# Tuning a nanobody against a Treponema DNA polymerase III subunit

The target is a Treponema protein annotated as DNA polymerase III subunit beta, possibly a single domain of it.

Target sequence: MTLGLTEDDLRYIRDTLARFPEVERAAVFGSRAKGTHKPGSDIDLAIWGESVSFSVVAALRAALQDEGPMPYLVDVVDRSHLEHHDLAGHIDRVGMEVYRRG

Starting nanobody: QVQLAESGGGLVQPGGSLRLSCSASGGNIRRYLFGWYRQAPGKQRELVASIIGRKYGLTNYADSVKGRFTISRDNVEKRVYLEMNNLKPEDTAVYYCNAQRGSTQYWGQGTQVTVSS

The target site includes helical residues Phe54, Val57, Ala58, Arg61, Gln65, Asp66 and Leu87, strand residues Asp44, Asp75 and Val77, and loop residues Phe29, Asp42, Glu67 and Leu73. Numbering is sequential along each chain rather than by an antibody scheme.

Every structure and outcome here is a computer prediction, not a measurement. Each round makes a substitution in the template, the best design so far, and is judged against it.

## Round 1: Arg54Tyr

Binder Arg54, in CDR2, forms a salt bridge with target Asp42, rests on Leu73 and hydrogen-bonds to Asp75 through its backbone. What happens with tyrosine here?

Result: A predicted gain, and Tyr54 enters the template. Only the backbone bond remains, so the contacts do not explain the improvement.

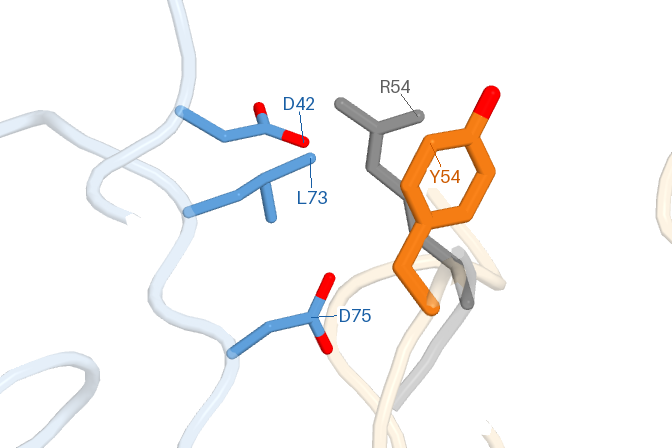
Arg54Tyr with target Asp42, Leu73 and Asp75, showing the old side chain in gray, the new in orange and the target's residues in blue. Each close-up shows one of several predicted models, with close polar atoms joined by dashes; only those that persist from model to model count as bonds in the text.

## Round 2: Arg31Leu

In CDR1, Arg31 hydrogen-bonds to target Arg61 and Gln65, lies against Gln65 and Leu73, and pairs with Asp66. How does leucine compare?

Result: It ranks worse. Leu31 only grazes Arg61, Gln65 and Leu73, and the lost hydrogen bonds and salt bridge probably account for the drop.

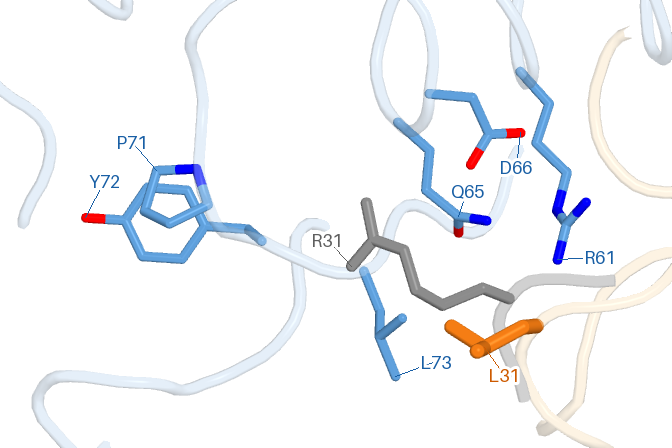
Arg31Leu among target Arg61, Gln65, Asp66 and Leu73.

## Round 3: Gly102Arg

Gly102, in CDR3, brushes target Asp66 and Glu67. What does arginine do beside these acids?

Result: The modelled interaction gets weaker. Arg102 lies against Asp66 and hydrogen-bonds to its backbone but forms no salt bridge, while binder Lys55 loses one with target Asp42. The added bulk may shift the pose.

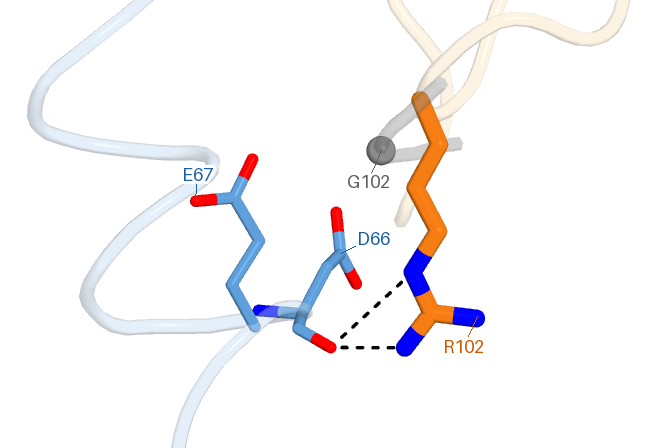
Gly102Arg beside target Asp66 and Glu67.

## Round 4: Tyr56Lys

Tyr56, in CDR2, nestles among target Phe29, Asp44, Asp75, Val77 and Leu87. How does lysine fare in this mix of acidic and nonpolar residues?

Result: A large predicted loss, and the variant cannot be placed reliably on the target. A thin, charged chain probably cannot replace the ring's broad contact.

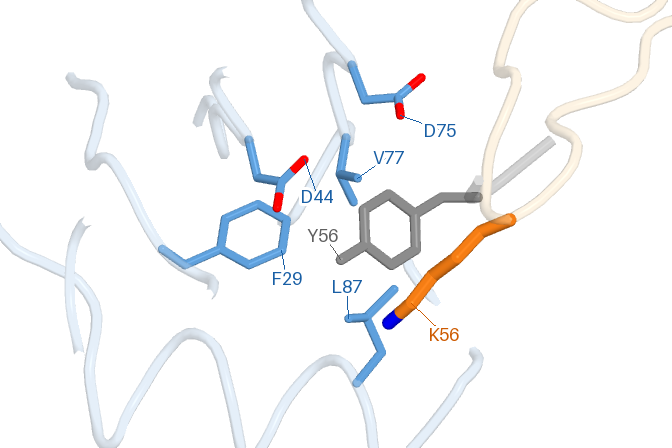
Tyr56Lys, laid onto the earlier design's pose, with target Phe29, Asp44, Asp75, Val77 and Leu87.

## Round 5: Arg31His

Binder Arg31 still engages target Arg61, Gln65, Asp66 and Leu73. What if it becomes histidine, which is polar but shorter?

Result: The calculation disfavors it. His31 keeps a backbone bond to Gln65 and contact with Leu73, but the Asp66 salt bridge goes, as does binder Lys55's bridge to target Asp42. Like leucine, histidine seems to lack the necessary reach and charge.

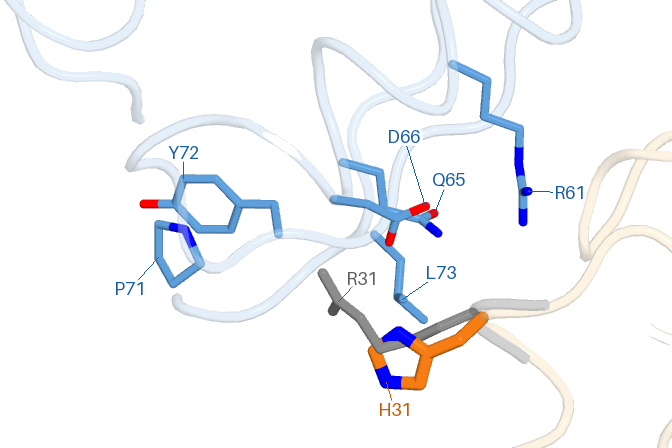
Arg31His among target Arg61, Gln65, Asp66 and Leu73.

## Round 6: Leu33Glu

Leu33, in CDR1, lightly touches target Ala58 and Arg61. What does a negative charge do here?

Result: It is predicted to weaken binding. Glu33 forms a salt bridge with Arg61, but binder Arg31 loses its backbone bond to that residue and binder Ile52 stops resting on it. The new pairing may cost more than it supplies.

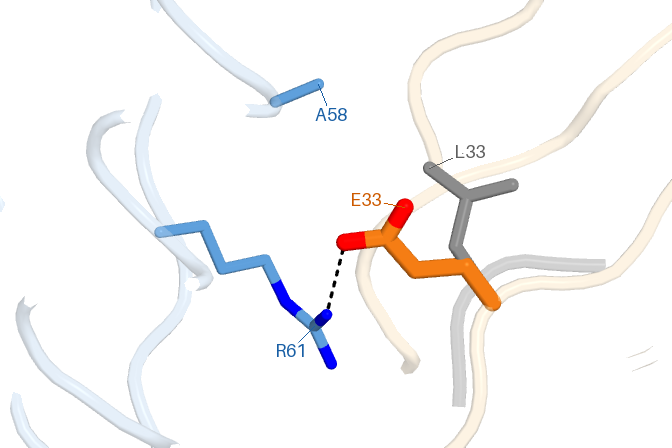
Leu33Glu near target Ala58 and Arg61.

## Round 7: Leu33Phe

Phenylalanine is nonpolar like binder Leu33, but larger. How does it suit that position at the fringe of target Ala58 and Arg61?

Result: This variant ranks worse. Phe33 settles against Ala58, so the contacts offer no clear reason for the loss.

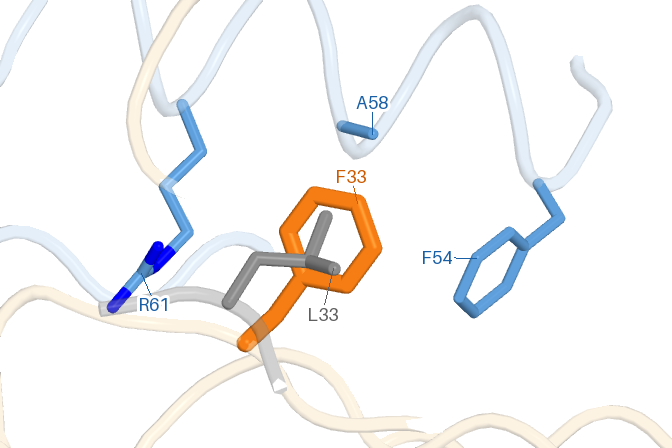
Leu33Phe with target Phe54, Ala58 and Arg61.

## Round 8: Leu58Val

Leu58, in CDR2, sits against target Phe54 and Val57. What follows from shortening it to valine?

Result: A predicted loss. Val58 keeps Phe54 but trades Val57 for Val77, and binder Lys55 loses its salt bridge with target Asp42. Leucine's length may fit this nonpolar surface better.

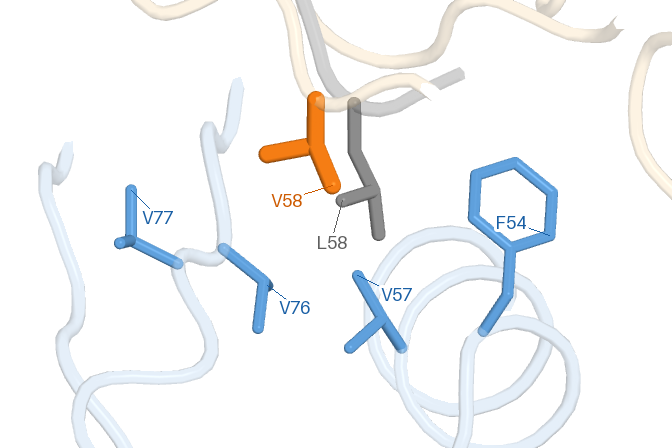
Leu58Val with target Phe54, Val57 and Val77.

## Round 9: Arg30Asn

Arg30, in CDR1, lies along target Leu73 and makes a backbone hydrogen bond to Arg61. How does asparagine perform?

Result: The modelled interaction weakens. The backbone bond survives, but Asn30 no longer rests on Leu73. Binder Tyr54 takes up contact there, apparently without making up for arginine's length or charge.

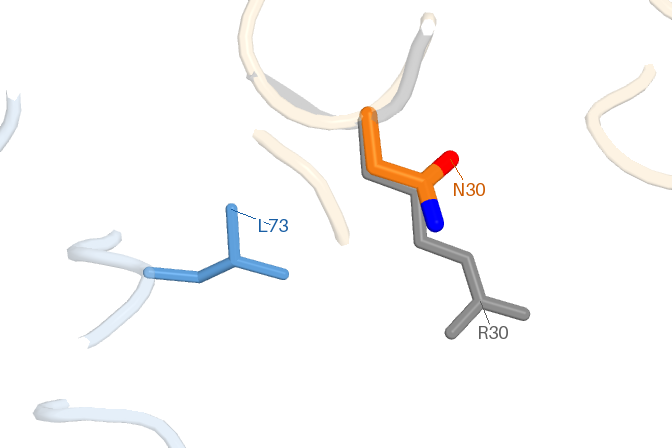
Arg30Asn beside target Leu73.

## Round 10: Gly57Pro

Gly57, in CDR2, has no consistent contact with the target. What effect does proline have?

Result: The calculation favors it, and Pro57 joins the template. It makes no consistent contact either, and binder Arg101 loses its packing against target Asp66. The contacts cannot explain the gain, though proline may stiffen CDR2 in a useful shape.

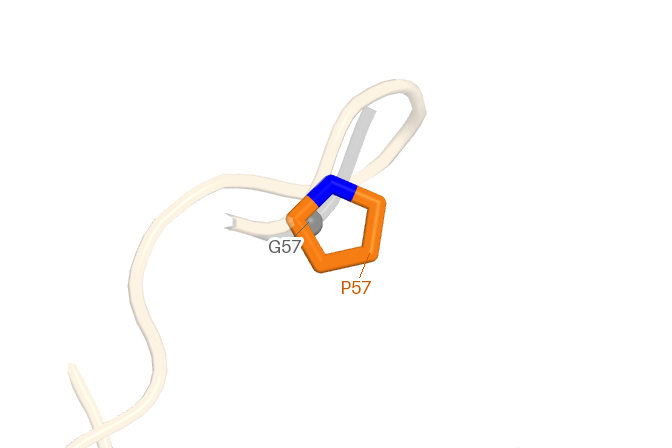
Gly57Pro, with no target residue close enough to be drawn.

## Round 11: Ile52Val

Ile52, in CDR2, presses against target Phe54, Ala58 and Arg61. What does removing one carbon do?

Result: It is predicted to strengthen binding, so Val52 is carried forward. Valine keeps the same partners, and binder Arg101 again rests on target Asp66. The smaller nonpolar side chain may let the surfaces fit more comfortably.

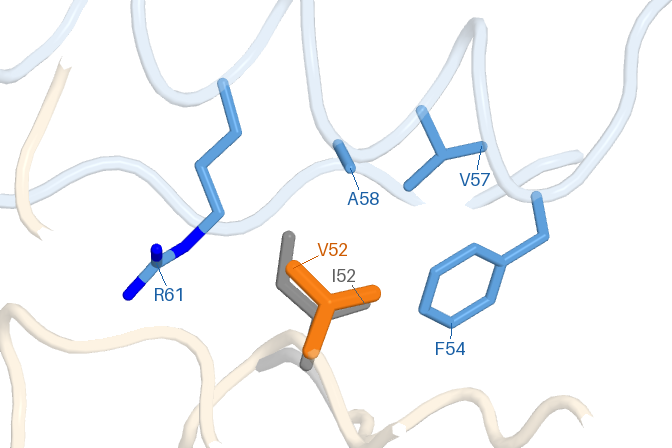
Ile52Val against target Phe54, Val57, Ala58 and Arg61.

## Round 12: Arg101Lys

Arg101, in CDR3, lies against target Asp66 and forms a salt bridge with it. How does lysine compare?

Result: It ranks about the same, and the template keeps arginine. Lys101 holds the contact without the salt bridge, suggesting that this bridge adds little.

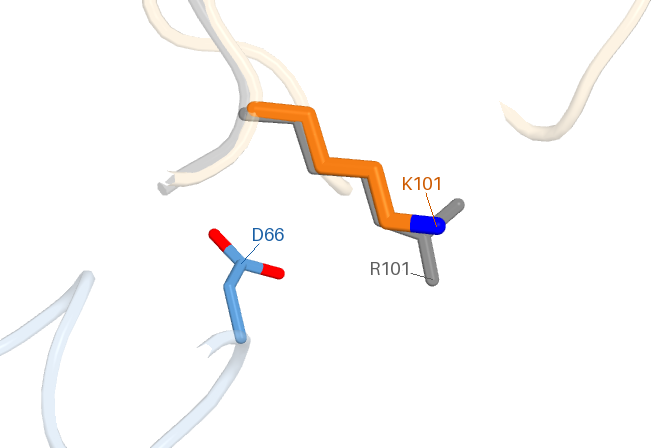
Arg101Lys beside target Asp66.

## Round 13: Thr59Leu

Thr59, in CDR2, just grazes target Phe54. What comes of a larger, nonpolar leucine?

Result: The prediction is essentially unchanged, and Thr59 stays. Leu59 also only grazes Phe54, probably too distant to benefit.

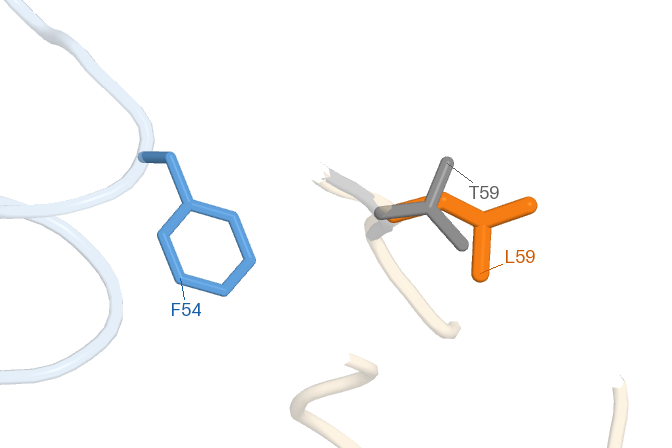
Thr59Leu near target Phe54.

## Round 14: Leu33Asp

In the current template, binder Leu33 rests on target Phe54. How does a short acidic side chain fare?

Result: A predicted loss. Asp33 leaves Phe54 and pairs with Arg61, and binder Arg31 loses its backbone bond to Arg61, as it did with glutamate. Since phenylalanine also ranks worse, the position seems to prefer a nonpolar residue of moderate size.

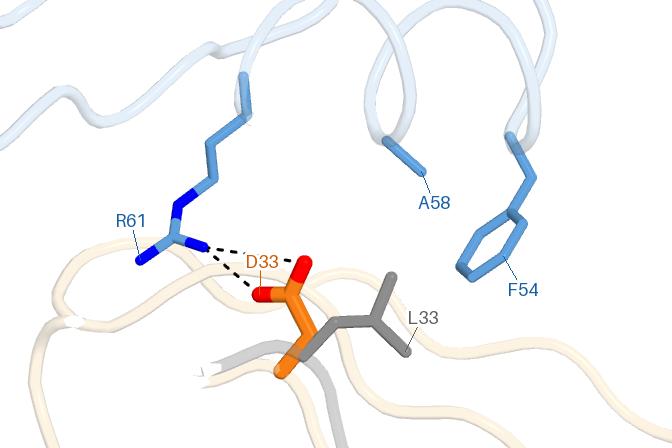
Leu33Asp with target Phe54, Ala58 and Arg61.

## Round 15: Ser103His

Ser103, in CDR3, skims target Glu67. What does histidine change?

Result: The calculation shows no real preference, so serine remains. His103 stays just as marginal to Glu67, which likely explains the tie.

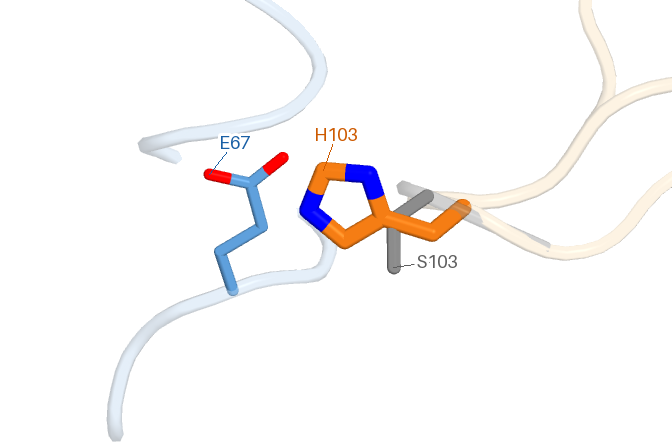
Ser103His near target Glu67.

## Round 16: Ile51Val

Ile51, in CDR2, makes only glancing contact with target Phe54. What happens when it shrinks to valine?

Result: The modelled interaction holds level, and the template keeps Ile51. Val51 has no consistent target contact, so the touch on Phe54 appears dispensable.

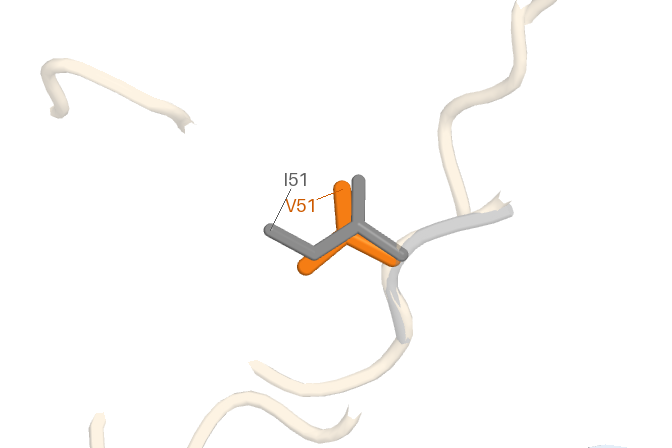
Ile51Val, with no target residue close enough to be drawn.

## Round 17: Ile51Lys

Binder Ile51 still sits at the margin of target Phe54. What about lysine instead?

Result: It ranks far worse. Lys51 grazes Phe54 just as isoleucine does, so target contacts do not explain it. This position usually faces a nanobody's core, which would plausibly accept valine but not a charge.

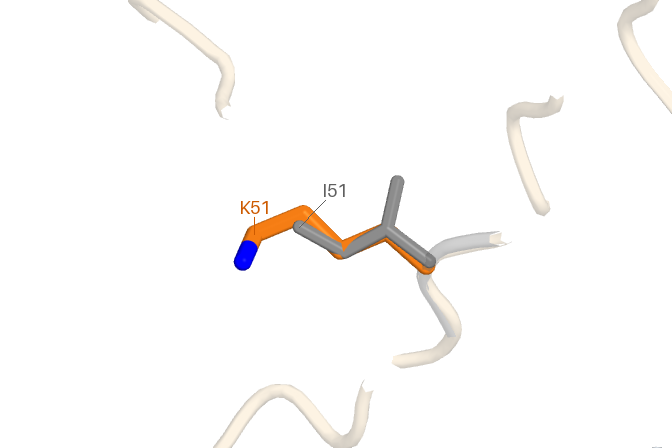
Ile51Lys, with no target residue close enough to be drawn.

## Round 18: Val52Asn

Binder Val52 fits against target Phe54, Ala58 and Arg61. How does the similarly sized but polar asparagine do?

Result: It is predicted to weaken binding greatly. Asn52 keeps Phe54 and Ala58 and hydrogen-bonds to Arg61, while binder Arg31 loses its backbone bond to Arg61. Burying an amide where isoleucine and valine both fit is probably costly.

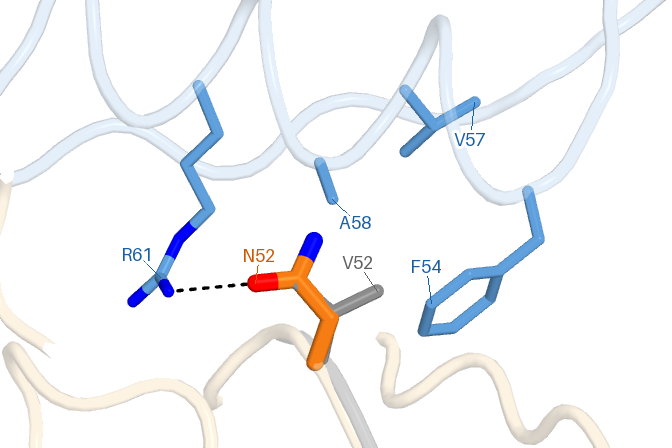
Val52Asn against target Phe54, Val57, Ala58 and Arg61.

## The best design

The best design carries Arg54Tyr, Gly57Pro and Ile52Val. It ranks far better than the starting nanobody, and its interface is predicted with confidence.

Final sequence: QVQLAESGGGLVQPGGSLRLSCSASGGNIRRYLFGWYRQAPGKQRELVASIVGYKYPLTNYADSVKGRFTISRDNVEKRVYLEMNNLKPEDTAVYYCNAQRGSTQYWGQGTQVTVSS

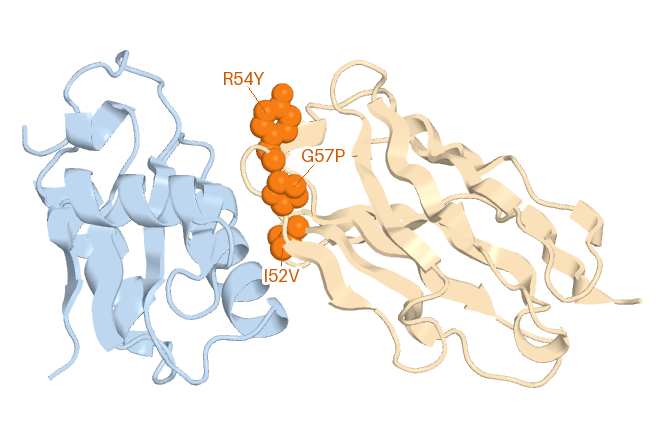
The final complex, with the target in pale blue, the binder in pale orange and the side chains that differ from the start as orange spheres.

## What this target wants from a binder

The predictions favor nonpolar side chains of modest size around target Phe54: binder Leu33, Val52 and Leu58. Binder Tyr56 supplies an aromatic ring against target Phe29, Asp75, Val77 and Leu87.

They also favor long, positive side chains in CDR1. Binder Arg31 links target Arg61, Gln65 and Asp66, while Arg30 covers Leu73 and, in the final model, pairs with Asp42. Binder Lys55 pairs with target Asp44, though no round tests it.

Tyrosine at binder position 54 and proline at 57 are favored for reasons the contacts do not reveal. Positions 59, 101 and 103 tolerate the substitutions tried, and 51 accepts valine.

The calculation disfavors lysine at binder positions 51 and 56 and asparagine at 52 most strongly. It also disfavors acids or phenylalanine at 33, arginine at 102, and the shorter residues tried at 30, 31 and 58. A new salt bridge or hydrogen bond to target Arg61 brings no predicted gain in these variants, where each displaces an existing contact.